# Substitutions in a minibinder against a Lysobacter DUF4440 protein

The target is a DUF4440 domain-containing protein from Lysobacter.

Target sequence: MAALGMTLALSGLTPLAAAAQDPMAAQHRHCEREFERTSEALGDAFARRDLNRFMAGFAEDAVQVNSLGQVLNGKPAITAFYRAVMANEYVFKRTLLAQTISQCSSAVVVDRIEFTIPSAGITLHAIDVANWARVRGQWRLSADTTTPIANP

Starting binder sequence: MLDNMSKEERLKLMKKELNEVIKKIVEYAKKGDYESIEEEIEKFAEKFGSDEDVMDYLNFLIFVYDMVAPQYPPKR

Predicted starting complex, target first:
């Protein structure tokens, strides 16, 4: 059509406007894929009881509020807590409830988690809120809160 | 643990008894007997209190206790 055939100017402006949006959209998609891989790697590490890989996802000054209301300040304290958890066999399942990624700099993930201890025959349920920050190109978990809930 | 257990043997014993305490936590919670839960955690702490790793396992027992309670709330 002649309007599309005004092509070089208008189609060029339309593709150029889309191209001007493409760098930001491409960075956003890259950022989101990078985050999703990092978040998945953290969950996989927990499921496999791989303490080193799990803790690698945490910022050095990360903070965790555990299910007892205790505040664990810093990676060493959080590592000690998860060392004890991972000394036991469990089945871990999470279901994504909500996720927000903001400007390739921060993210919030809310998961429903199920934590089964087969030797005790129990499944524990919680809502987990994880806050992530991107620092020097790396996504790191900066704050985490786990809220136990009754069996649904 | 005053015995000459190897570190591996000591950890194995502690893990076995940890699992037994977890099961008791669930049993007592179902009965609404939270005082017995606290007693079992205290007994574990007293038995293994000289072990350098004991605090990690006590933290896990407290974690289990806290997460179990909402599943079996006290009846009123």
């Amino acid at each position: 059509m002649a309007a599309l055939g005004m092509t070089l100017a208008l189609s060029g402006l339309t593709p150029l406007a889309a191209a001007a949006q493409d760098p930001m959209a491409a960075q956003h998609r890259h950022c989101e894929r990078e985050f999703e891989r990092t978040s998945e790697a953290l969950g996989d590490a927990f499921a496999r009881r791989d303490l080193n890989r799990f803790m690698a996802g945490f910022a050095e000054d990360a903070v965790q509020v555990n299910s007892l209301g205790q505040v664990l300040n810093g990676k060493p304290a959080i590592t000690a807590f998860y060392r004890a958890v991972m000394a036991n066999e469990y089945v871990f399942k999470r279901t994504l409830l909500a996720q927000t990624i903001s400007q390739c700099s921060s993210a919030v993930v809310v998961d429903r988690i199920e934590f089964t201890i087969p030797s005790a025959g129990i499944t524990l349920h919680a809502i987990d809120v994880a806050n992530w920050a991107r620092v020097r190109g790396q996504w790191r978990l900066s704050a985490d809160t786990t809220t136990p809930i009754a069996n649904p | 643990m005053l015995d000459n257990m190897s570190k591996e043997e000591r950890l194995k014993l502690m893990k076995k008894e940890l699992n037994e305490v977890i099961k008791k936590i669930v049993e007592y919670a179902k009965k609404g007997d939270y005082e017995s839960i606290e007693e079992e955690i205290e007994k574990f702490a007293e038995k293994f209190g000289s072990d350098e790793d004991v605090m990690d396992y006590l933290n896990f027992l407290i974690f289990v206790y806290d997460m179990v309670a909402p599943q079996y709330p006290p009846k009123r």

All structures here are computed, so every effect on binding is a prediction rather than a measurement.

## Mutant 1: Y57I + M67V

The starting binder is the first working design. In its helix 3, Tyr57 has no lasting target contact, while Met67 rests on target Leu124 and Pro148. Would Y57I + M67V make a stronger or a weaker candidate?

Result: Weaker, the prediction suggests, so both substitutions are dropped. No reliable bound arrangement emerges. Valine may be too short to reach methionine's partners, though Y57I could also contribute.

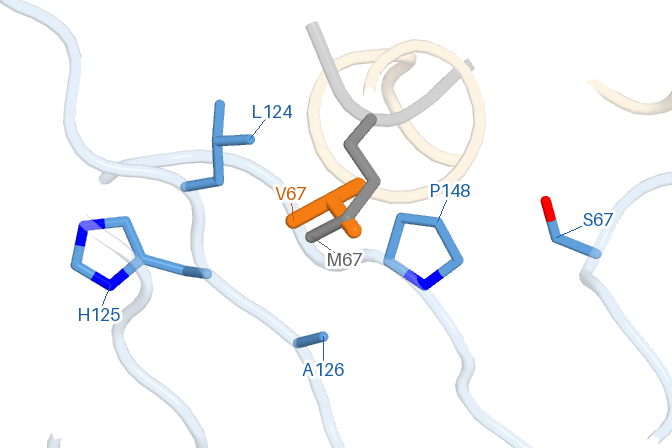
Binder M67V, with the old side chain gray, the new one orange, and target residues including Leu124 and Pro148 blue. These views use one predicted model apiece and draw its polar contacts as dashes; the discussion ignores those that don't recur across predictions.

## Mutant 2: K23P + F60N + M67Y

Binder Lys23, in helix 1, touches target Ala120. In helix 3, Phe60 meets target Asn88, Phe115 and Ile117, and Met67 meets target Leu124 and Pro148. Does replacing all three impair binding?

Result: Yes, predicted binding is impaired, and the working design stays. The mutant cannot be placed with confidence. Proline may disturb helix 1, asparagine gives up a nonpolar ring, and tyrosine is less adaptable than methionine; any could matter.

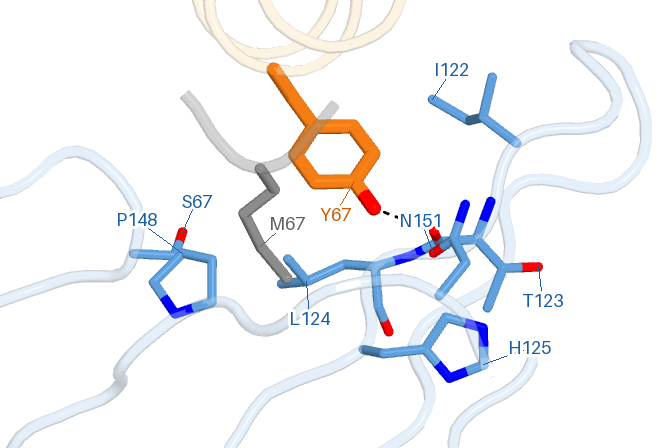
Binder M67Y, with target Ile122, Leu124 and Pro148.

## Mutant 3: N19S + I22L + M67K

In binder helix 1, Asn19 hydrogen-bonds to target Ser119, and Ile22 lies against target Ala120 and Ile122. Binder Met67 touches target Leu124 and Pro148. Do these substitutions damage the interface?

Result: No, they are predicted to benefit binding greatly, and this becomes the working design. Ser19 bonds to the backbone of target Ser119, Leu22 meets target Ile117 and Ala120, and Lys67 lies along target Ile113, Leu124 and Thr146. Binder Asp56, Asn59 and Val64 also gain contacts, suggesting that both helices sit better, though no single substitution can be credited.

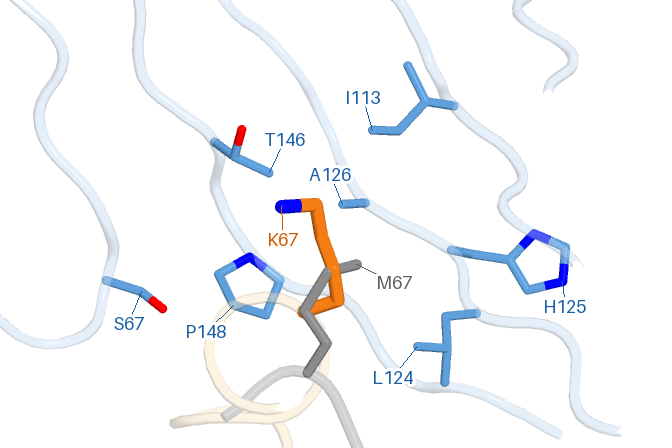
Binder M67K, with target Ile113, Leu124 and Thr146.

## Mutant 4: V26A + I62D

Binder Val26, in helix 1, contacts target Ile122, while Ile62, in helix 3, grazes target Leu68, Gln70 and Phe81. Does V26A + I62D bind more tightly than the working design?

Result: No, it is predicted to bind far less tightly and is set aside. Its position on the target is uncertain. Alanine may leave a gap, and aspartate brings a charge near mostly nonpolar neighbors.

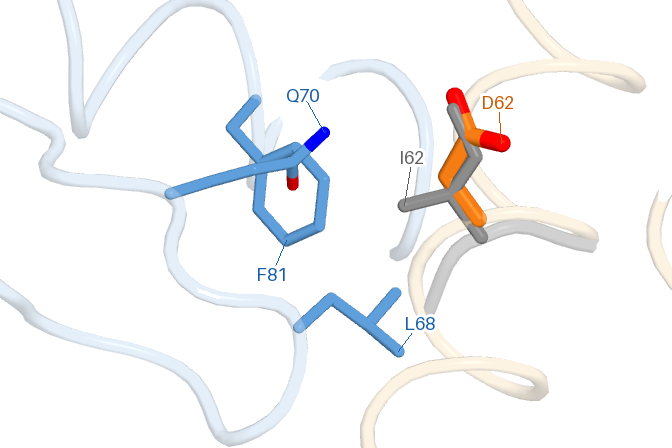
Binder I62D, overlaid on the earlier design's pose, with target Leu68, Gln70 and Phe81.

## Mutant 5: F63L + D66E

In binder helix 3, Phe63 nestles among target Phe81, Tyr82, Val85 and Phe115. Asp66 touches target Asn66 and Leu68, and hydrogen-bonds to target Ser67 through both side chain and backbone. Would this mutant be a stronger or a weaker candidate?

Result: Much weaker, by prediction, and it is not kept. The binder sits differently, with Leu63 on target Leu68 and Glu66 lacking a steady partner. Conservative as they look, these substitutions probably disturb aromatic packing, hydrogen-bond geometry or both.

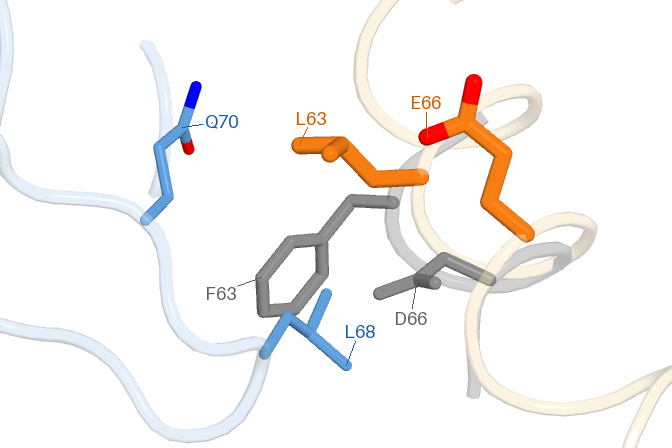
Binder F63L + D66E, with the old binder overlaid on the new pose, beside target Leu68 and Gln70.

## Mutant 6: D66Y + Q71K

Binder Asp66 hydrogen-bonds to target Ser67, and Gln71, in the loop after helix 3, bonds to the backbone of target Ile149. Does D66Y + Q71K impair binding?

Result: Yes, predicted binding is severely impaired, so neither is adopted. No dependable complex is available to show why, but tyrosine may be too bulky beside the target's Ser67 loop.

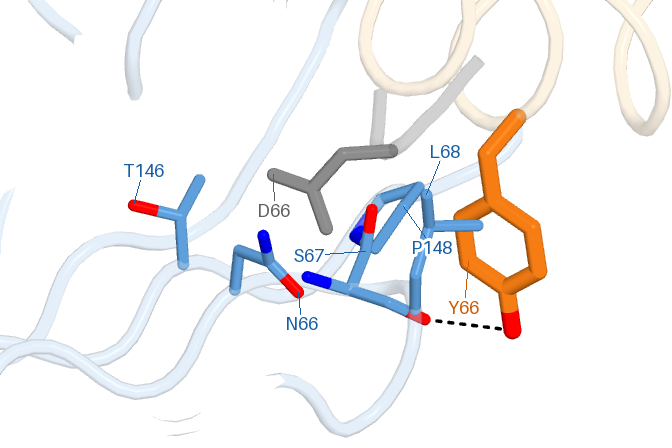
Binder D66Y, with target Asn66, Ser67 and Leu68.

## Mutant 7: N59I + Q71G

Binder Asn59, in helix 3, rests against target Phe81 and Ala84, while Gln71 bonds to the backbone of target Ile149. Does this pair of substitutions damage the interface?

Result: No, modeled binding benefits, and both join the working design. Ile59 keeps the same partners, Gly71 only brushes target Ser67, and binder Pro70 leaves target Pro148. Isoleucine plausibly suits the nonpolar patch better than an amide does, though the more flexible loop may also help.

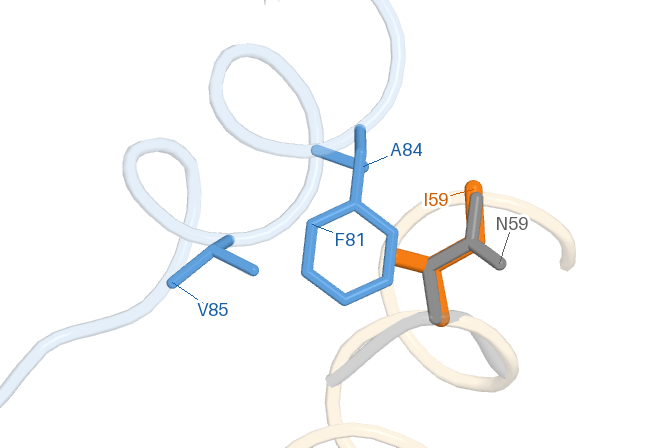
Binder N59I, with target Phe81, Ala84 and Val85.

## Mutant 8: S19I + Y57Q

In the updated working design, binder Ser19 only skims target Ser119 and Ala120, and Tyr57 leans on target Asn88. Does S19I + Y57Q bind more tightly?

Result: No, predicted binding is about as tight, and the working design stands. Ile19 packs against target Ser119 and Ala120, but Gln57 hardly reaches target Asn88, and binder Asp56 loses its hold on target Ala87 and Asn88. Gains and losses may cancel.

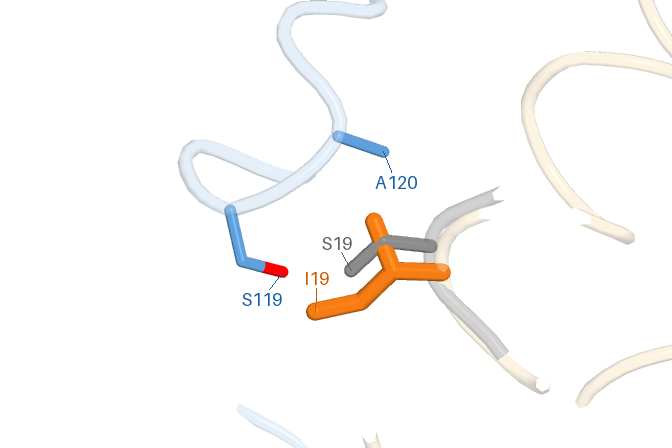
Binder S19I, with target Ser119 and Ala120.

## Mutant 9: D56E + F60H + D66E

Along binder helix 3, Asp56 contacts target Ala84, Ala87 and Asn88; Phe60 covers target Val85, Asn88, Phe115 and Ile117; and Asp66 bonds to target Ser67. Would this triple mutant be stronger or weaker?

Result: Far weaker in the prediction, and it is discarded. No clear binding mode appears. Histidine is probably too polar for phenylalanine's site, and the longer glutamates may misplace their charges. Mutant 5 also carries D66E, but neither case isolates it.

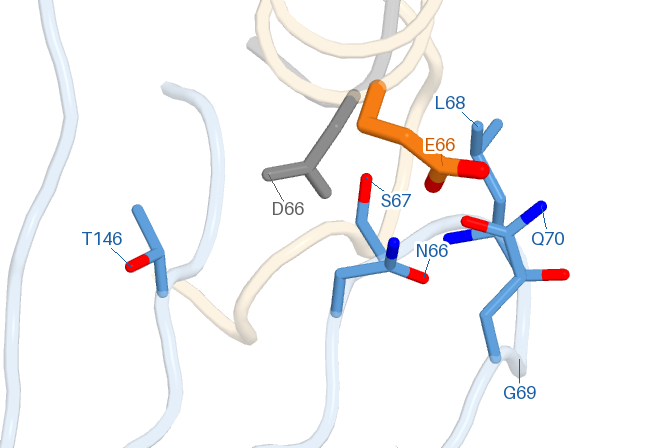
Binder D66E, overlaid on the earlier design's pose, with target Asn66, Ser67 and Leu68.

## Mutant 10: L58V + D66S

Binder Leu58, in helix 3, has no persistent target partner, whereas Asp66 bonds to target Ser67 through side chain and backbone. Does L58V + D66S impair binding?

Result: No; predicted binding is left intact, though without a gain neither is carried forward. Val58 also lacks a partner. Ser66 keeps the backbone bond and the packing against target Asn66 and Leu68, suggesting that aspartate's charge and side-chain bonds are dispensable.

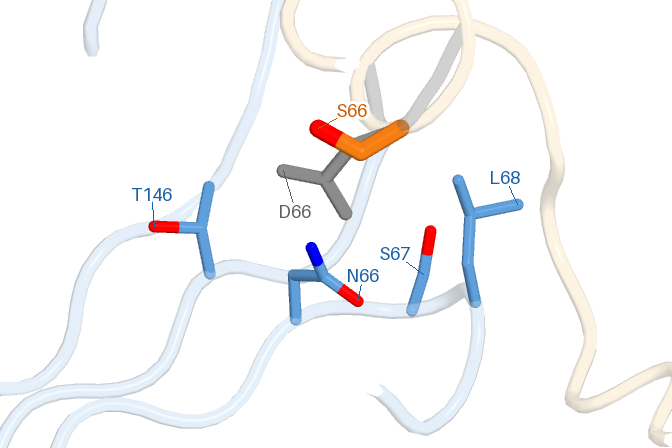
Binder D66S, with target Asn66, Ser67 and Leu68.

## Mutant 11: V64I + K67V

In binder helix 3, Val64 and Lys67 both touch target Leu124, and Lys67 also reaches target Thr146. Does V64I + K67V damage the interface?

Result: Yes, binding is expected to suffer badly, so the working design stays. The binder shifts: Ile64 meets target Ile117, binder Leu22 loses that partner, and Val67 retains only target Leu124. The larger isoleucine may displace Leu22, or valine may be too short at position 67, as suspected in mutant 1.

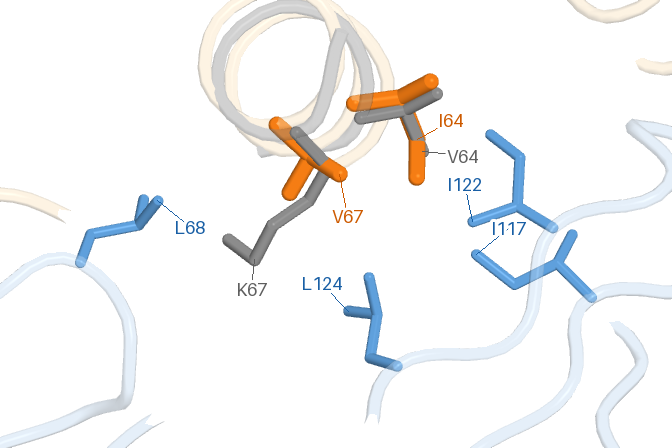
Binder V64I + K67V, with the old binder overlaid on the new pose, beside target Ile117 and Leu124.

## Mutant 12: L22I + Y65A + D66S

Binder Leu22 touches target Ile117 and Ala120. In helix 3, Tyr65 rests on target Leu68 and Asp66 bonds to target Ser67. Would this combination be a stronger or a weaker candidate?

Result: Weaker, as modeled, and it is not retained. Ile22 keeps leucine's partners and Ser66 keeps the backbone bond, but Ala65 scarcely reaches target Leu68. Binder Asp56 also loses its bond to target Asn88. Since mutant 10 tolerates D66S, the lost tyrosine ring or the altered branching at position 22 seems a likelier cause.

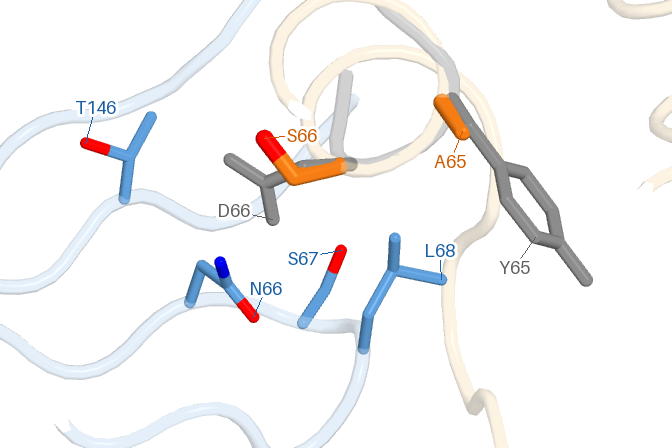
Binder Y65A + D66S, with target Asn66, Ser67 and Leu68.

## Mutant 13: D56Y + Y65W

Binder Asp56 sits against target Ala84 and Ala87, its backbone bonded to target Asn88, while Tyr65 contacts target Leu68. Does enlarging both impair binding?

Result: Yes, computed binding is greatly impaired, and both are dropped. With no trustworthy placement, contacts cannot explain the loss, although either larger ring might keep helix 3 from settling.

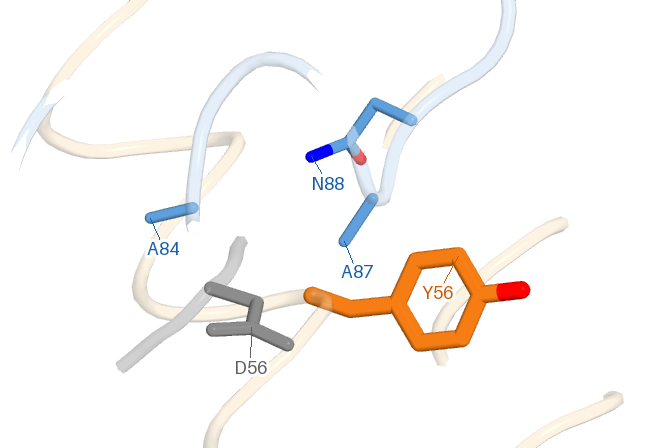
Binder D56Y, overlaid on the earlier design's pose, with target Ala84, Ala87 and Asn88.

## Mutant 14: D66S + K67M

Binder Asp66 bonds to target Ser67, and neighboring Lys67 lies against target Leu124 and Thr146. Does D66S + K67M damage the interface?

Result: No, binding is predicted to benefit, and both enter the working design. Ser66 keeps the backbone bond, the restored Met67 contacts target Phe115 and Leu124, and binder Val68 now meets target Leu124 too. D66S looks neutral in mutant 10, so methionine is the likelier contributor, offering similar reach without a charge on this nonpolar surface. Mutant 3 may therefore owe its gain to substitutions other than M67K.

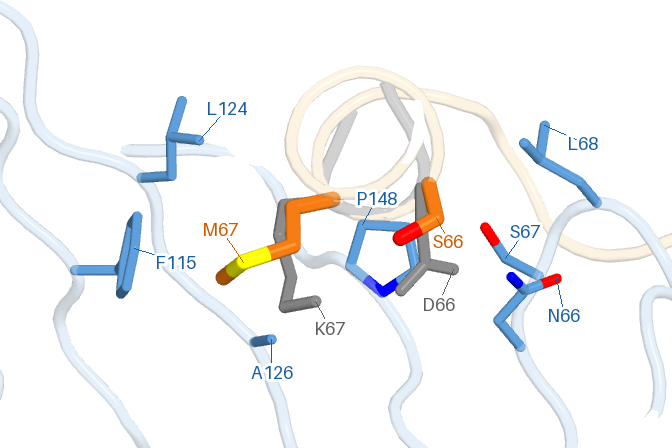
Binder D66S + K67M, with target Ser67, Phe115 and Leu124.

## Mutant 15: Y57F + I59L

Binder Tyr57 now only grazes target Asn88, while Ile59 presses on target Phe81 and Ala84. Does Y57F + I59L bind more tightly than the working design?

Result: No, about as tightly by prediction, so nothing changes. Both new residues keep the old contacts, and binder Phe63 adds target Tyr82. The tyrosine hydroxyl appears unnecessary, and position 59 seems to accept either aliphatic shape.

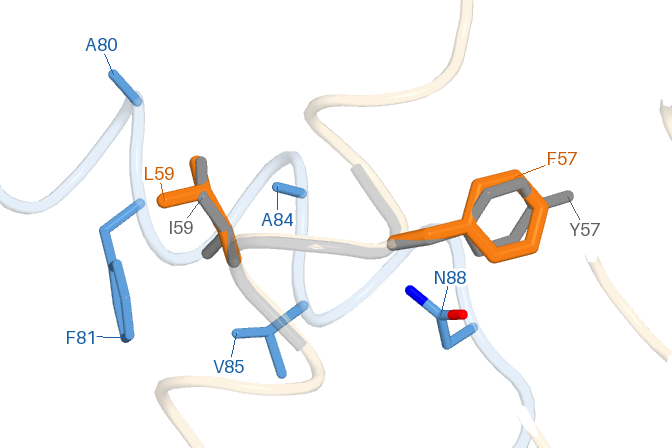
Binder Y57F + I59L, with target Phe81, Ala84 and Asn88.

## Mutant 16: I62D + P73R

Binder Ile62 lightly touches target Leu68 and Gln70, and Pro73, in the terminal loop, has no regular partner. Would I62D + P73R be a stronger or a weaker candidate?

Result: Weaker, the prediction indicates, and it is set aside. Asp62 presses on target Leu68, and Arg73 skims target Leu68 and Gly69. Some contacts form elsewhere, but binder Leu22 loses target Ile117, and binder Asp56 loses target Ala87 and Asn88. As in mutant 4, a carboxylate beside leucine may be costly because it sheds water without finding a polar partner.

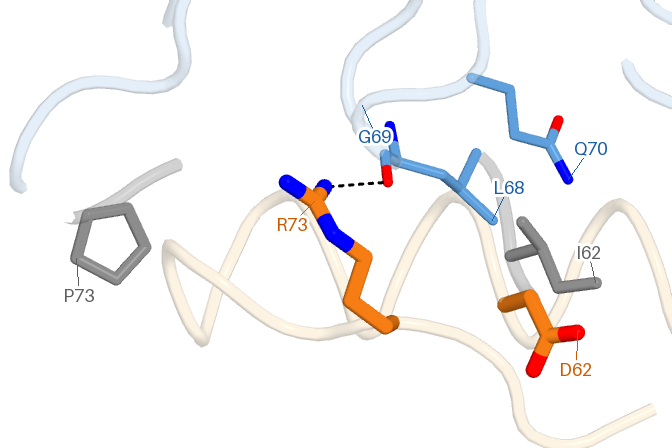
Binder I62D + P73R, with target Leu68, Gly69 and Gln70.

## Mutant 17: D56Y + A69W + P70N

Binder Asp56 now forms a salt bridge with target Arg83, besides contacting target Ala84, Ala87 and Asn88. Binder loop residues Ala69 and Pro70 make only glancing contact around target Ser67. Do these substitutions impair binding?

Result: Yes, modeled binding is impaired, and none is kept. Tyr56 keeps aspartate's neighbors but cannot form the salt bridge. Trp69 lies on target Ser67 and Leu68, and Asn70 has no stable partner. The added packing may not repay the lost charge pair or the lost rigidity of proline.

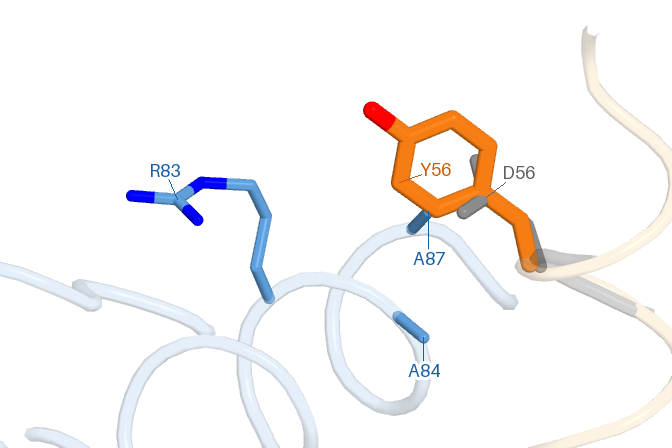
Binder D56Y, with target Arg83, Ala84 and Ala87.

## Mutant 18: L22V + S66N + A69M

Binder Leu22 contacts target Ile117 and Ala120, Ser66 bonds through its backbone to target Ser67, and Ala69 brushes target Ser67, Leu68 and Pro148. Does this combination damage the interface?

Result: Yes, predicted binding suffers greatly, and the working design stands. Binder Asn66 and Met69 add hydrogen bonds to target Ser67, yet Val22 no longer reaches target Ile117. Binder Ser19 and Asp56 also lose their bonds to target Ser119 and Asn88, respectively. Local gains apparently cannot offset a poorer fit elsewhere.

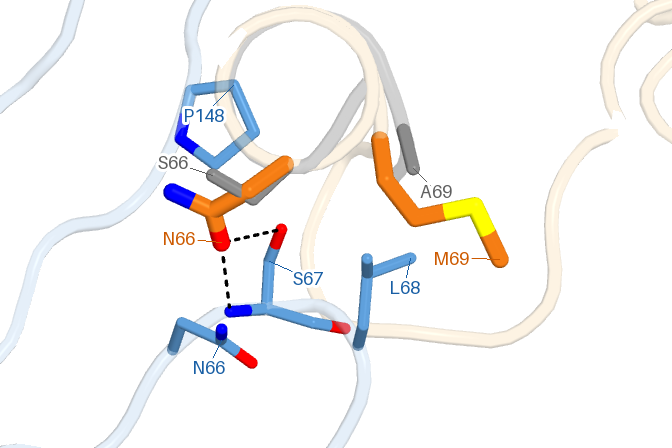
Binder S66N + A69M, with target Asn66, Ser67, Leu68 and Pro148.

## Mutant 19: N4G + P73R

Binder Asn4 and Pro73 lie in loops at opposite ends of the chain, neither in sustained contact with the target. Does N4G + P73R bind more tightly than the working design?

Result: No, it is expected to bind about as tightly and is not adopted. Gly4 finds no partner, and Arg73 merely grazes target Ser67 and Leu68. Tolerance of P73R here points to I62D as the likely liability in mutant 16.

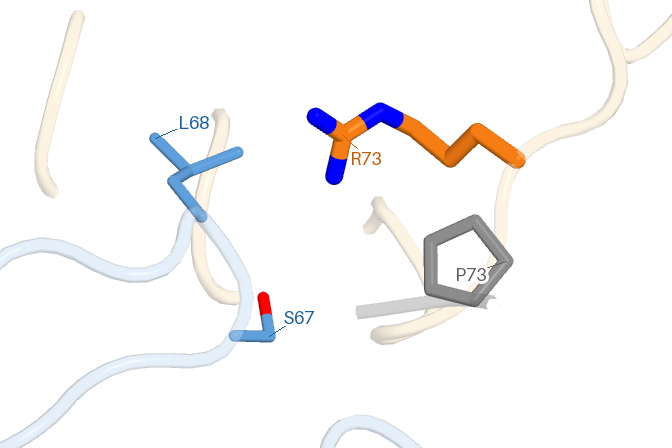
Binder P73R, with the old binder overlaid on the new pose, beside target Ser67 and Leu68.

## The final design: N19S + I22L + N59I + D66S + Q71G

Mutant 14 is the best overall, with far better predicted binding than the starting binder and a confidently modeled interface. It builds on mutants 3 and 7, with position 67 returned to methionine.

Final binder sequence: MLDNMSKEERLKLMKKELSEVLKKIVEYAKKGDYESIEEEIEKFAEKFGSDEDVMDYLIFLIFVYSMVAPGYPPKR

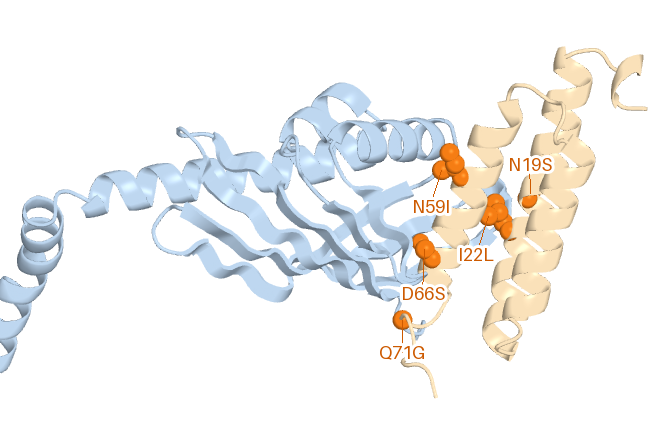
The final complex, with the target pale blue, the binder pale orange, and side chains that differ from the start as orange spheres.

## What this target wants from a binder

The predictions favor a nonpolar face on binder helix 3, although every mutant combines substitutions, so individual preferences remain inferences. Binder Phe60 and Phe63 together cover target Phe81, Val85, Phe115 and Ile117, and every mutant replacing either fares worse. Isoleucine or leucine suits position 59. Position 67 seems to need a long, flexible side chain, preferably methionine, which joins binder Val64 and Val68 around target Leu124. Binder Tyr65 covers target Leu68.

On helix 1, the predictions favor leucine at position 22 against target Ile117 and Ala120, supported by Lys23 on target Ala120 and Val26 on target Ile122. Short polar residues complete the interface: Ser19 bonds to target Ser119, Asp56 pairs with target Arg83, and serine or aspartate at position 66 bonds through its backbone to target Ser67.

The predictions disfavor mutants with aspartate at binder position 62, tyrosine at 56, valine or tyrosine at 67, or glutamate, tyrosine or asparagine at 66. Positions 4, 58 and 73 appear tolerant of the substitutions tried. Overall, they favor keeping both helices seated over adding bulk or hydrogen bonds at the edge of the interface.